How does an antibody grip a surface where hydrophobic side chains lie among charges of both signs? The target, a translation elongation factor EFTu-like domain-containing protein, presents strands bearing aromatic and aliphatic residues, bordered by loops rich in glutamate, lysine and arginine. All structures and binding effects here are model predictions, not experimental findings.

Target sequence: MEVEVGVVEHYFGKIQVAAIRILNGTLKVGEKIRIKGATTDFTQGITSMQIEHNSVEEAKEGDVIGVKVIDRVREGDRVYKVIEE

Starting antibody Fv: VH: QVQLVQSGAEVKKPGASVKVSCKASGYTFTIGLINWVRQATGQGLEWMGWIYEPLGFTGYAQKFQGRVTMTRNTSISTAYMELSSLRSEDTAVYYCARRIKKRGAKGFGYWGQGTTVTVSS VL: QSVLTQPPSVSAAPGQKVTISCSGSSSQLSDYDYSWYQQLPGTAPKLLIYDNNKRPSGIPDRFSGSKSGTSATLGITGLQTGDEADYYCGTAIYDNGEDWVFGGGTKLTVL

Predicted starting complex, target first:
């Protein structure tokens, strides 16, 4: 089951980090996300999250987080939390 | 309507530092990346680096690594560029610039008015 | 020192057309999108073209852009004396604008 939680706001290609704005719900280290857009579709675990250069364990609505991603993403790609039943 | 307003002109001696500010104004403060570009008199545009305001991440051009520090204060919508160990070659107009608002578009659609920094003994 | 080469100057008469070239020295530059900027004396640069060939709102259609390989071109038709300015190309080397490079600039004279 997938729940939309955010959107890619920017991609730092040099360090392979996505800036993701959380629009709905929460996101935690250890959870899985799917990132989907016109040229993007992949799923990965979250091994770390950053807010303002600090590692954090959880993000909520309104936060912008930095997440290392396994593949390129683009501005506007949607981010879904993968929930295992 | 986004505007970028920079701090006033500076005169510095060699070896000093300068800190230029760039305040974003408008209804929604969604600046993302603020880029800094300088231009010496009669010369071309030279990219210095960027700061991503929401996370404070920075990327500097290799030429300025070790001398430039870019920071921001999100509560007043202001980005800063500090250049240390100034030399006469650093005499230039310093601009802040932001990408056009279209999703994924690449091009600096918004520019500050420029800040003249003069380095002379 | 720029990796993007522009002619130092171009000129043409009012009403004519000019093109300004921007050539990359690396084959990697063929994968990047170009932007063009007009700088009138004493002013900040102004975006004319982004993403190779797109005009922001307010830029007349007599300004056009194109790209072929590692070379980008700005076209200006119906030249006016007010078009006398310096023109710069620029590109982001990494996607999403992480690093930027500008051409050395071209002075356009309208005679």
């Amino acid at each position: 089951m997938e729940v939309e939680v955010g959107v890619v706001e920017h991609y730092f290609g040099k360090i392979q980090v996505a800036a993701i704005r959380i629009l709905n719900g929460t996101l935690k280290v250890g959870e899985k996300i799917r990132i989907k857009g016109a040229t993007t579709d992949f799923t990965q675990g979250i091994t770390s999250m950053q807010i303002e250069h600090n590692s954090v364990e959880e993000a909520k609505e309104g936060d912008v987080i930095g997440v290392k991603v396994i593949d390129r993403v683009r501005e506007g790609d949607r981010v879904y939390k993968v929930i295992e039943e | 309507q986004v505007q970028l307003v920079q701090s006033g002109a500076e005169v510095k001696k060699p070896g000093a530092s300068v800190k230029v500010s760039c305040k974003a104004s408008g209804y929604t403060f969604t600046i993302g990346l603020i880029n800094w570009v300088r231009q010496a008199t009669g010369q071309g545009l030279e990219w210095m680096g960027w700061i991503y305001e929401p996370l404070g991440f920075t990327g500097y051009a290799q030429k300025f690594q070790g001398r430039v520090t870019m920071t921001r204060n999100t509560s007043i919508s202001t980005a800063y560029m500090e250049l240390s160990s100034l030399r006469s070659e650093d005499t230039a107009v310093y601009y802040c610039a932001r990408r056009i608002k279209k999703r994924g578009a690449k091009g600096f659609g918004y520019w500050g008015q420029g800040t003249t920094v003069t380095v002379s003994s | 020192q720029s990796v993007l080469t522009q002619p130092p100057s171009v000129s043409a008469a009012p009403g004519q057309k000019v093109t300004i070239s921007c050539s990359g020295s690396s084959s990697q530059l063929s994968d990047y999108d170009y932007s063009w900027y007009q700088q009138l004396p004493g002013t900040a640069p102004k975006l004319l073209i982004y993403d190779n060939n797109k005009r922001p709102s307010g830029i007349p259609d007599r300004f056009s852009g194109s790209k072929s390989g590692t070379s980008a071109t700005l076209g200006i038709t119906g030249l006016q004396t007010g078009d006398e300015a310096d023109y710069y190309c620029g590109t982001a080397i990494y996607d999403n604008g992480e690093d930027w490079v500008f051409g050395g600039g071209t002075k356009l004279t309208v005679l």

Numbering runs sequentially along each chain. The starting design is the current lead until a variant improves on it.

My read on light-chain Asn96→Lys/Asp99→Lys is a large predicted loss in affinity. In the lead, these CDR-L3 residues respectively hydrogen-bond to the backbone of target Tyr11 and form a salt bridge with target Lys14. The variant cannot be placed reliably, so repulsion from Lys14 is only an inference.

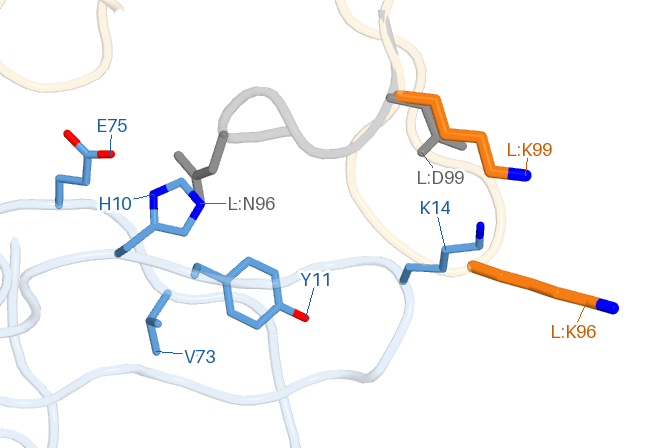
Light-chain Asn96→Lys/Asp99→Lys laid onto the lead's pose near target Tyr11 and Lys14, with old side chains gray, new ones orange and target residues blue. The close-ups each come from a single predicted structure, whose polar contacts are dashed; the text goes by what most predictions agree on, which may be fewer bonds.

As a variant of the current lead, heavy-chain Leu55→Val/Arg99→Gly is predicted to be a far weaker binder. The leucine nestles against target Ile51, Val64 and Ile65, while the arginine pairs with target Glu75. No dependable pose emerges, but valine has less reach and glycine cannot form the salt bridge.

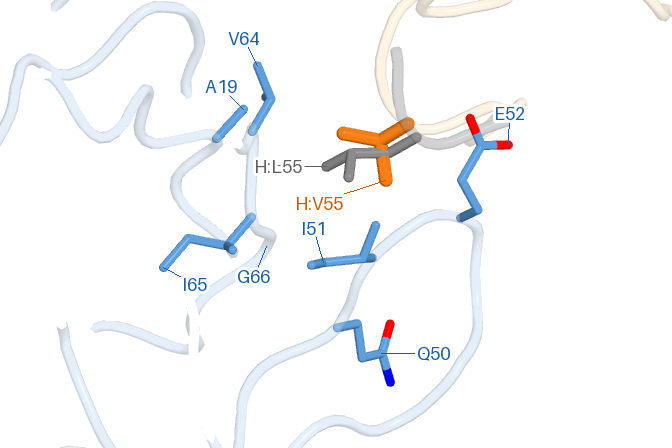
Heavy-chain Leu55→Val with target Ile51, Val64 and Ile65.

It seems from the model that heavy-chain Leu55→Trp/Arg103→Gly binds much less strongly than the current lead. Tryptophan spreads across target Phe12, Ala19 and Gly66 and bonds to the Val64 backbone, but leaves Ile51. Glycine gives up the arginine's contact with target Glu75 and Gly76, and heavy-chain Gly56 loses its backbone bond to target His53. A broader footprint at one position does not guarantee a better interface.

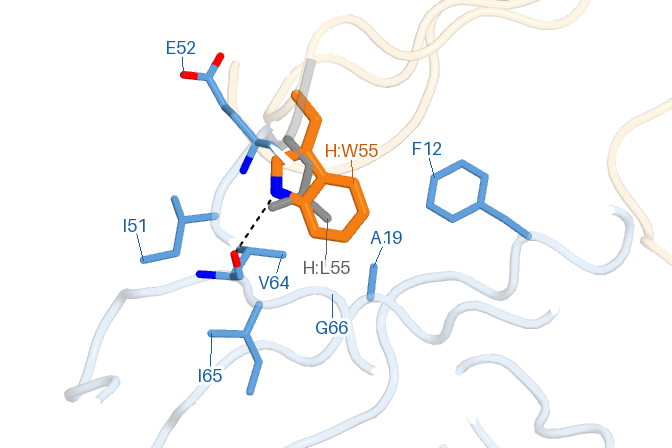
Heavy-chain Leu55→Trp with target Phe12, Ile51 and Val64.

Where heavy-chain Tyr52→Glu/light-chain Asp99→Gly is made, predicted affinity falls steeply. The tyrosine hydrogen-bonds to target Glu9 and rests on His10, Phe12 and Ala19. Glutamate would put an acid beside an acid, while glycine removes the partner of target Lys14. Both could hurt, though there is no trustworthy pose to check.

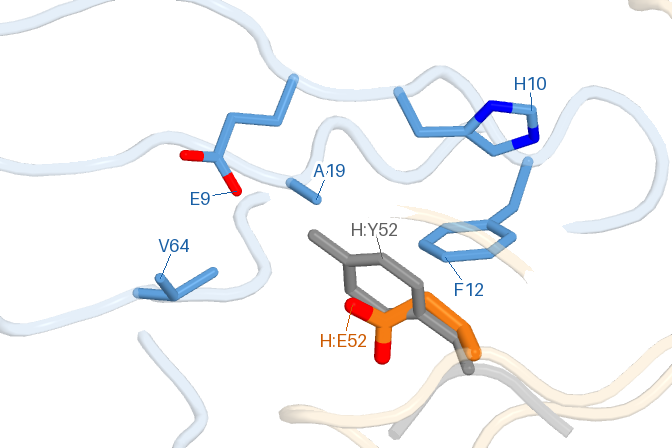
Heavy-chain Tyr52→Glu with target Glu9, His10 and Phe12.

Heavy-chain Trp50→Ile/light-chain Asn96→Lys is flagged as far looser than the current lead in prediction. The tryptophan's packing against target Phe12 and the asparagine's hold on target Tyr11 give way to glancing contacts. The whole antibody shifts, trading contacts elsewhere, which suggests that one or both original residues help seat it.

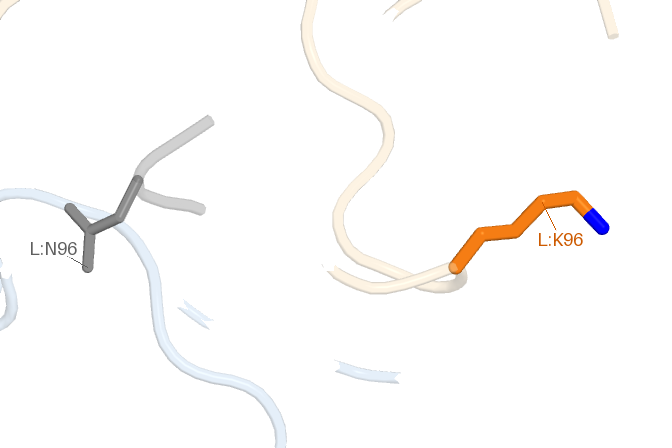
Light-chain Asn96→Lys, with the old antibody laid onto the new pose and no target residue near enough to draw.

Against the target, heavy-chain Pro54→Arg/light-chain Tyr94→Arg is predicted to perform worse than the current lead. The heavy-chain arginine keeps contact with target Val64 and gains a salt bridge to Glu9, but approaches target Arg21. The light-chain arginine lies against target Lys14, as the tyrosine did. Like-charge repulsion may outweigh the new bridge, and heavy-chain Leu55 also loses target Ile51.

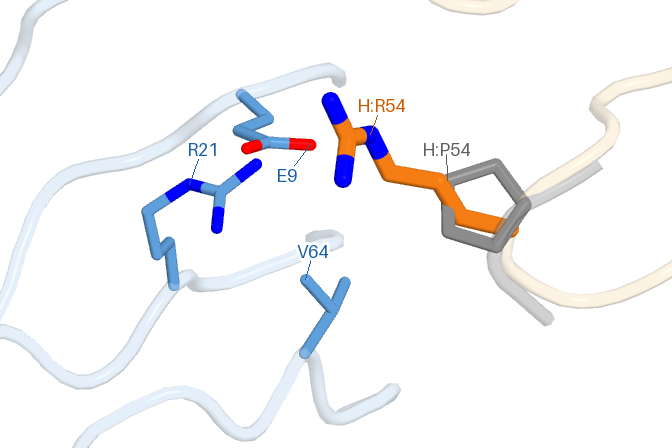
Heavy-chain Pro54→Arg with target Glu9, Arg21 and Val64.

I read heavy-chain Leu55→His/Gly56→Arg as a large loss in computed affinity. A polar ring replaces the leucine on the target's aliphatic patch, and a bulky cation replaces the glycine bonded to target His53. Either might disturb CDR-H2, but the new pose is too uncertain to say.

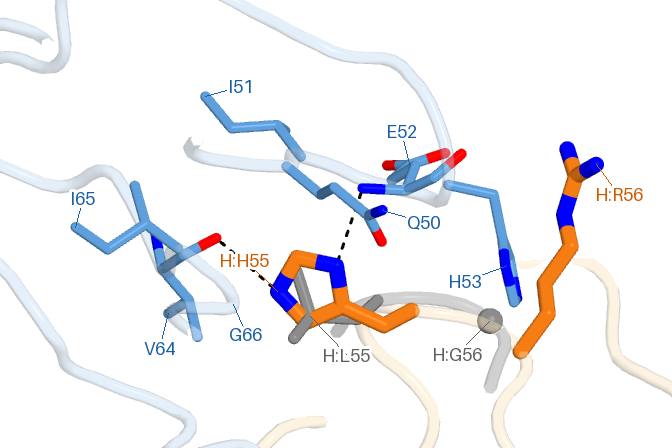
Heavy-chain Leu55→His/Gly56→Arg with target Ile51, His53 and Val64.

Relative to the current lead, heavy-chain Leu33→Thr/Phe57→Thr is a much weaker predicted binder. The leucine touches target His10, and the phenylalanine lies against target Phe12 and His53. The model finds no convincing arrangement for the variant; small, polar threonines presumably cover these rings poorly.

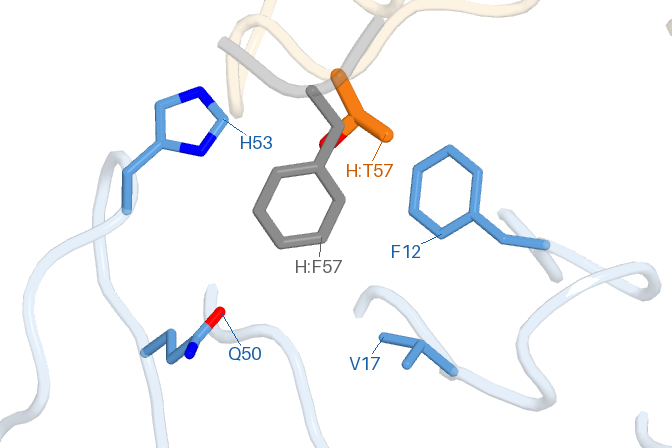
Heavy-chain Phe57→Thr with target Phe12 and His53.

The heavy-chain Phe57→Tyr/Arg103→Pro variant seems, as modelled, to bind more strongly, and becomes the current lead. Tyrosine preserves the ring contacts with target Phe12 and His53 and adds a hydrogen bond to Gln50. Proline stays against target Glu75 but releases Gly76. The new bond or a stiffer CDR-H3 could be responsible.

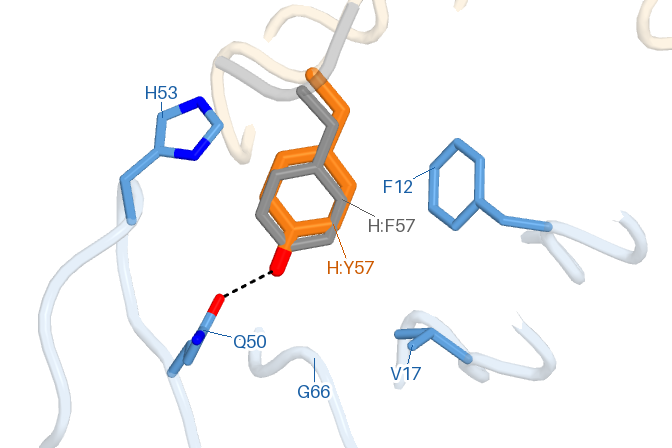
Heavy-chain Phe57→Tyr with target Phe12, Gln50 and His53.

With heavy-chain Tyr52→Phe/Arg99→Asn, expected affinity slips below the current lead's. Phenylalanine still meets target His10, Phe12 and Ala19, but loses Val64 and lacks the hydroxyl that bonded to Glu9. Asparagine forfeits the salt bridge to target Glu75. Since most ring packing survives, the missing polar interactions are the likelier cause.

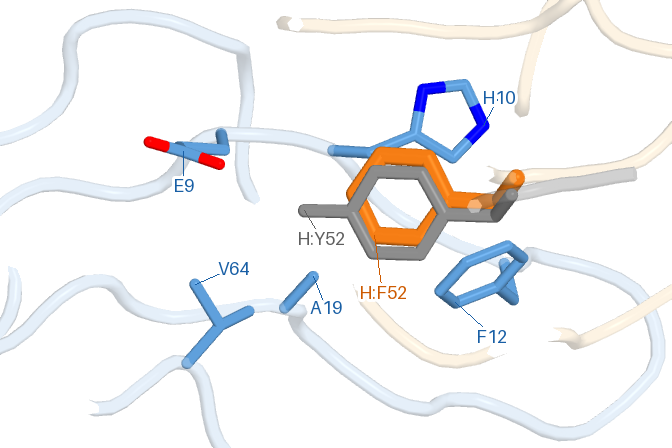
Heavy-chain Tyr52→Phe with target Glu9, His10 and Phe12.

Light-chain Asp95→Glu registers as about indistinguishable from the current lead in predicted binding, and is not kept. The longer acid retains the salt bridge to target Arg72 and also reaches target Arg74. The cost of desolvating and ordering flexible charged side chains may cancel that gain.

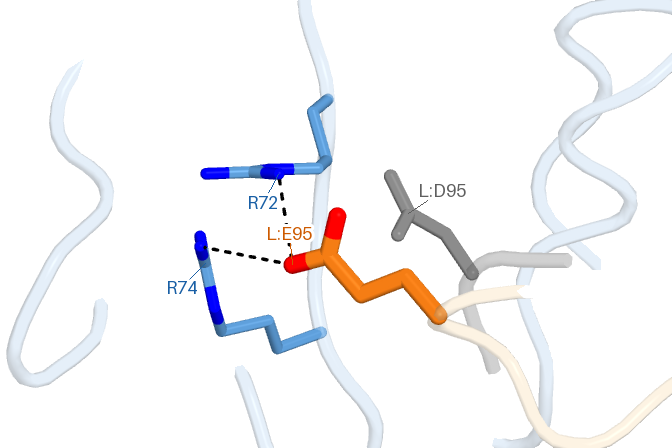
Light-chain Asp95→Glu with target Arg72 and Arg74.

The heavy-chain Gly56→Thr/Pro103→Asn variant performs worse than the current lead in the model. In this lead the glycine only grazes target His53, and threonine restores the backbone bond. Asparagine touches target Gly76 as well as Glu75. These contacts do not explain the decline.

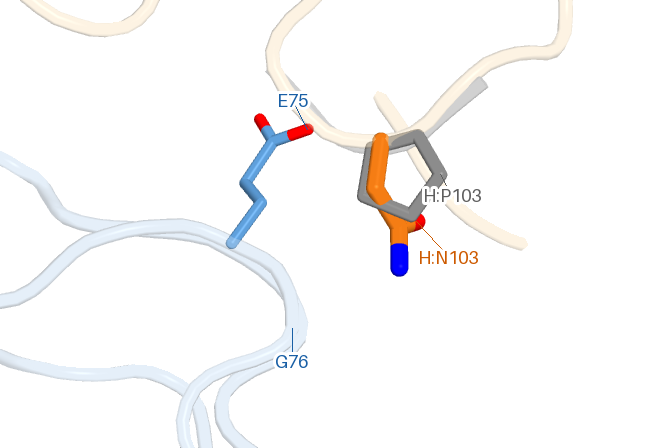
Heavy-chain Pro103→Asn with target Glu75 and Gly76.

It appears from the prediction that heavy-chain Gly104→Asn binds more strongly, making it the current lead. Asparagine keeps the glycine's backbone bond to target Glu75, adds a bond to that residue's own backbone, and settles against Arg74 and Glu75. This lone mutation earns the credit, even though light-chain Asn96 loses its bond to target Tyr11.

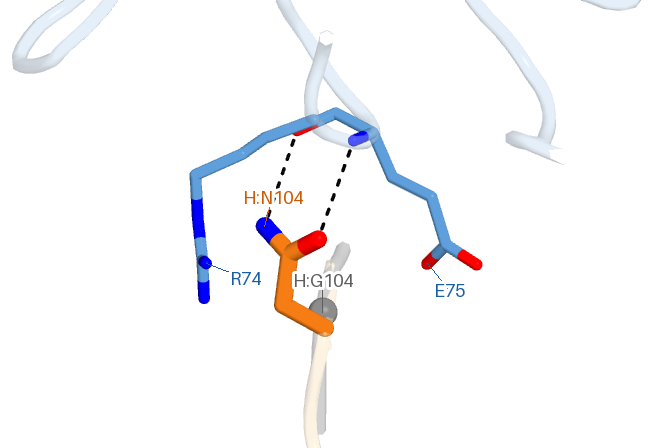
Heavy-chain Gly104→Asn with target Arg74 and Glu75.

Where heavy-chain Tyr57→Val/Asn104→His is made, computed affinity drops far below the current lead's. Valine keeps target Phe12 but loses His53 and Gln50. Histidine keeps target Arg74 but loses the bonds to Glu75. Heavy-chain Leu55 and Pro103 also part from target Ile51 and Glu75, respectively, so both loops appear to loosen.

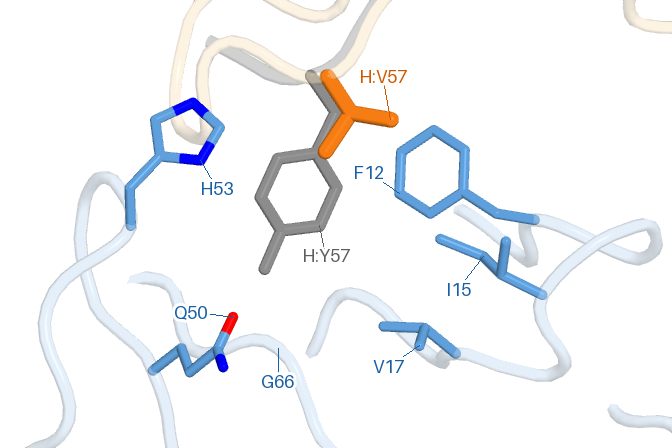
Heavy-chain Tyr57→Val with target Phe12, Gln50 and His53.

The model flags heavy-chain Gly56→Asp/light-chain Asn96→Gln as tighter than the current lead, and both mutations are kept. Aspartate turns a faint touch on target His53 into packing and a backbone bond. Glutamine lies against target Tyr11 and Glu75, whereas the asparagine had come to rest on Lys14. Either may help, but the earlier threonine variant also bonded to His53, so that bond alone does not assure a gain.

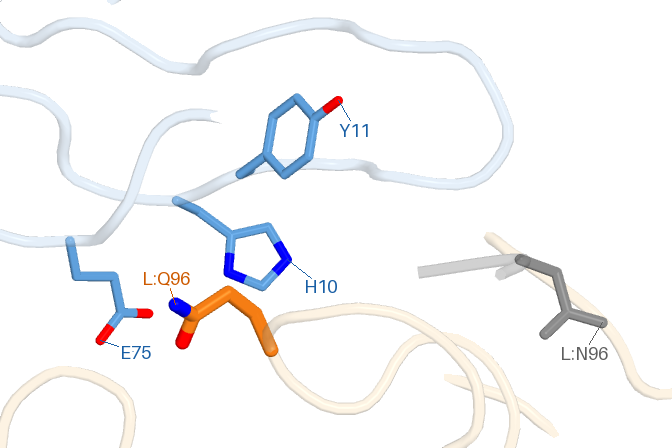
Light-chain Asn96→Gln with target His10, Tyr11 and Glu75, the old antibody laid onto the new pose.

This variant is the best overall, with a confidently modelled interface and far better predicted binding than the start. It carries heavy-chain Gly56→Asp/Phe57→Tyr/Arg103→Pro/Gly104→Asn and light-chain Asn96→Gln.

Final sequence: VH: QVQLVQSGAEVKKPGASVKVSCKASGYTFTIGLINWVRQATGQGLEWMGWIYEPLDYTGYAQKFQGRVTMTRNTSISTAYMELSSLRSEDTAVYYCARRIKKPNAKGFGYWGQGTTVTVSS VL: QSVLTQPPSVSAAPGQKVTISCSGSSSQLSDYDYSWYQQLPGTAPKLLIYDNNKRPSGIPDRFSGSKSGTSATLGITGLQTGDEADYYCGTAIYDQGEDWVFGGGTKLTVL

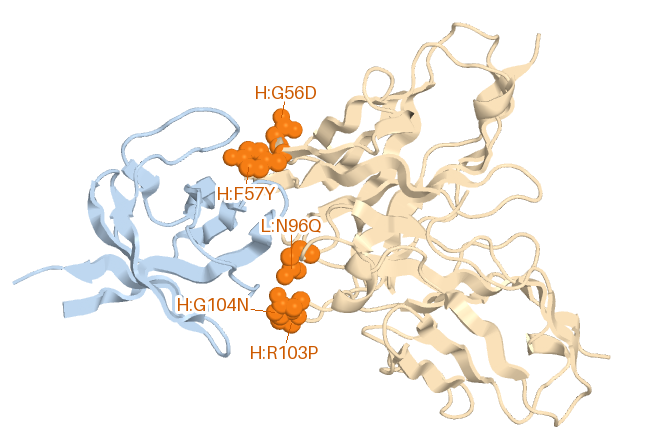
The final complex, with the target pale blue, the antibody pale orange and side chains that differ from the start as orange spheres.

The predictions favor an aromatic core of heavy-chain Trp50, Tyr52 and Tyr57 around target Phe12, with the tyrosine hydroxyls reaching target Glu9 and Gln50. Beside it, they prefer a medium-sized aliphatic residue, heavy-chain Leu55, on target Ile51, Val64 and Ile65, and heavy-chain Asp56 against target His53. Target Glu75 is best served by a charge partner, heavy-chain Arg99, by packing from heavy-chain Pro103 and light-chain Gln96, and by hydrogen bonds from heavy-chain Asn104. Acids at light-chain positions 95 and 99 complement target Arg72 and Lys14, with aspartate or glutamate serving at 95.

The predictions disfavor new positive charges near target Lys14 or Arg21, smaller residues in the aromatic core, replacement of heavy-chain Leu55 and removal of existing salt bridges. Only heavy-chain Asn104 is an isolated gain; most other preferences are inferred from paired mutations and should be held more loosely.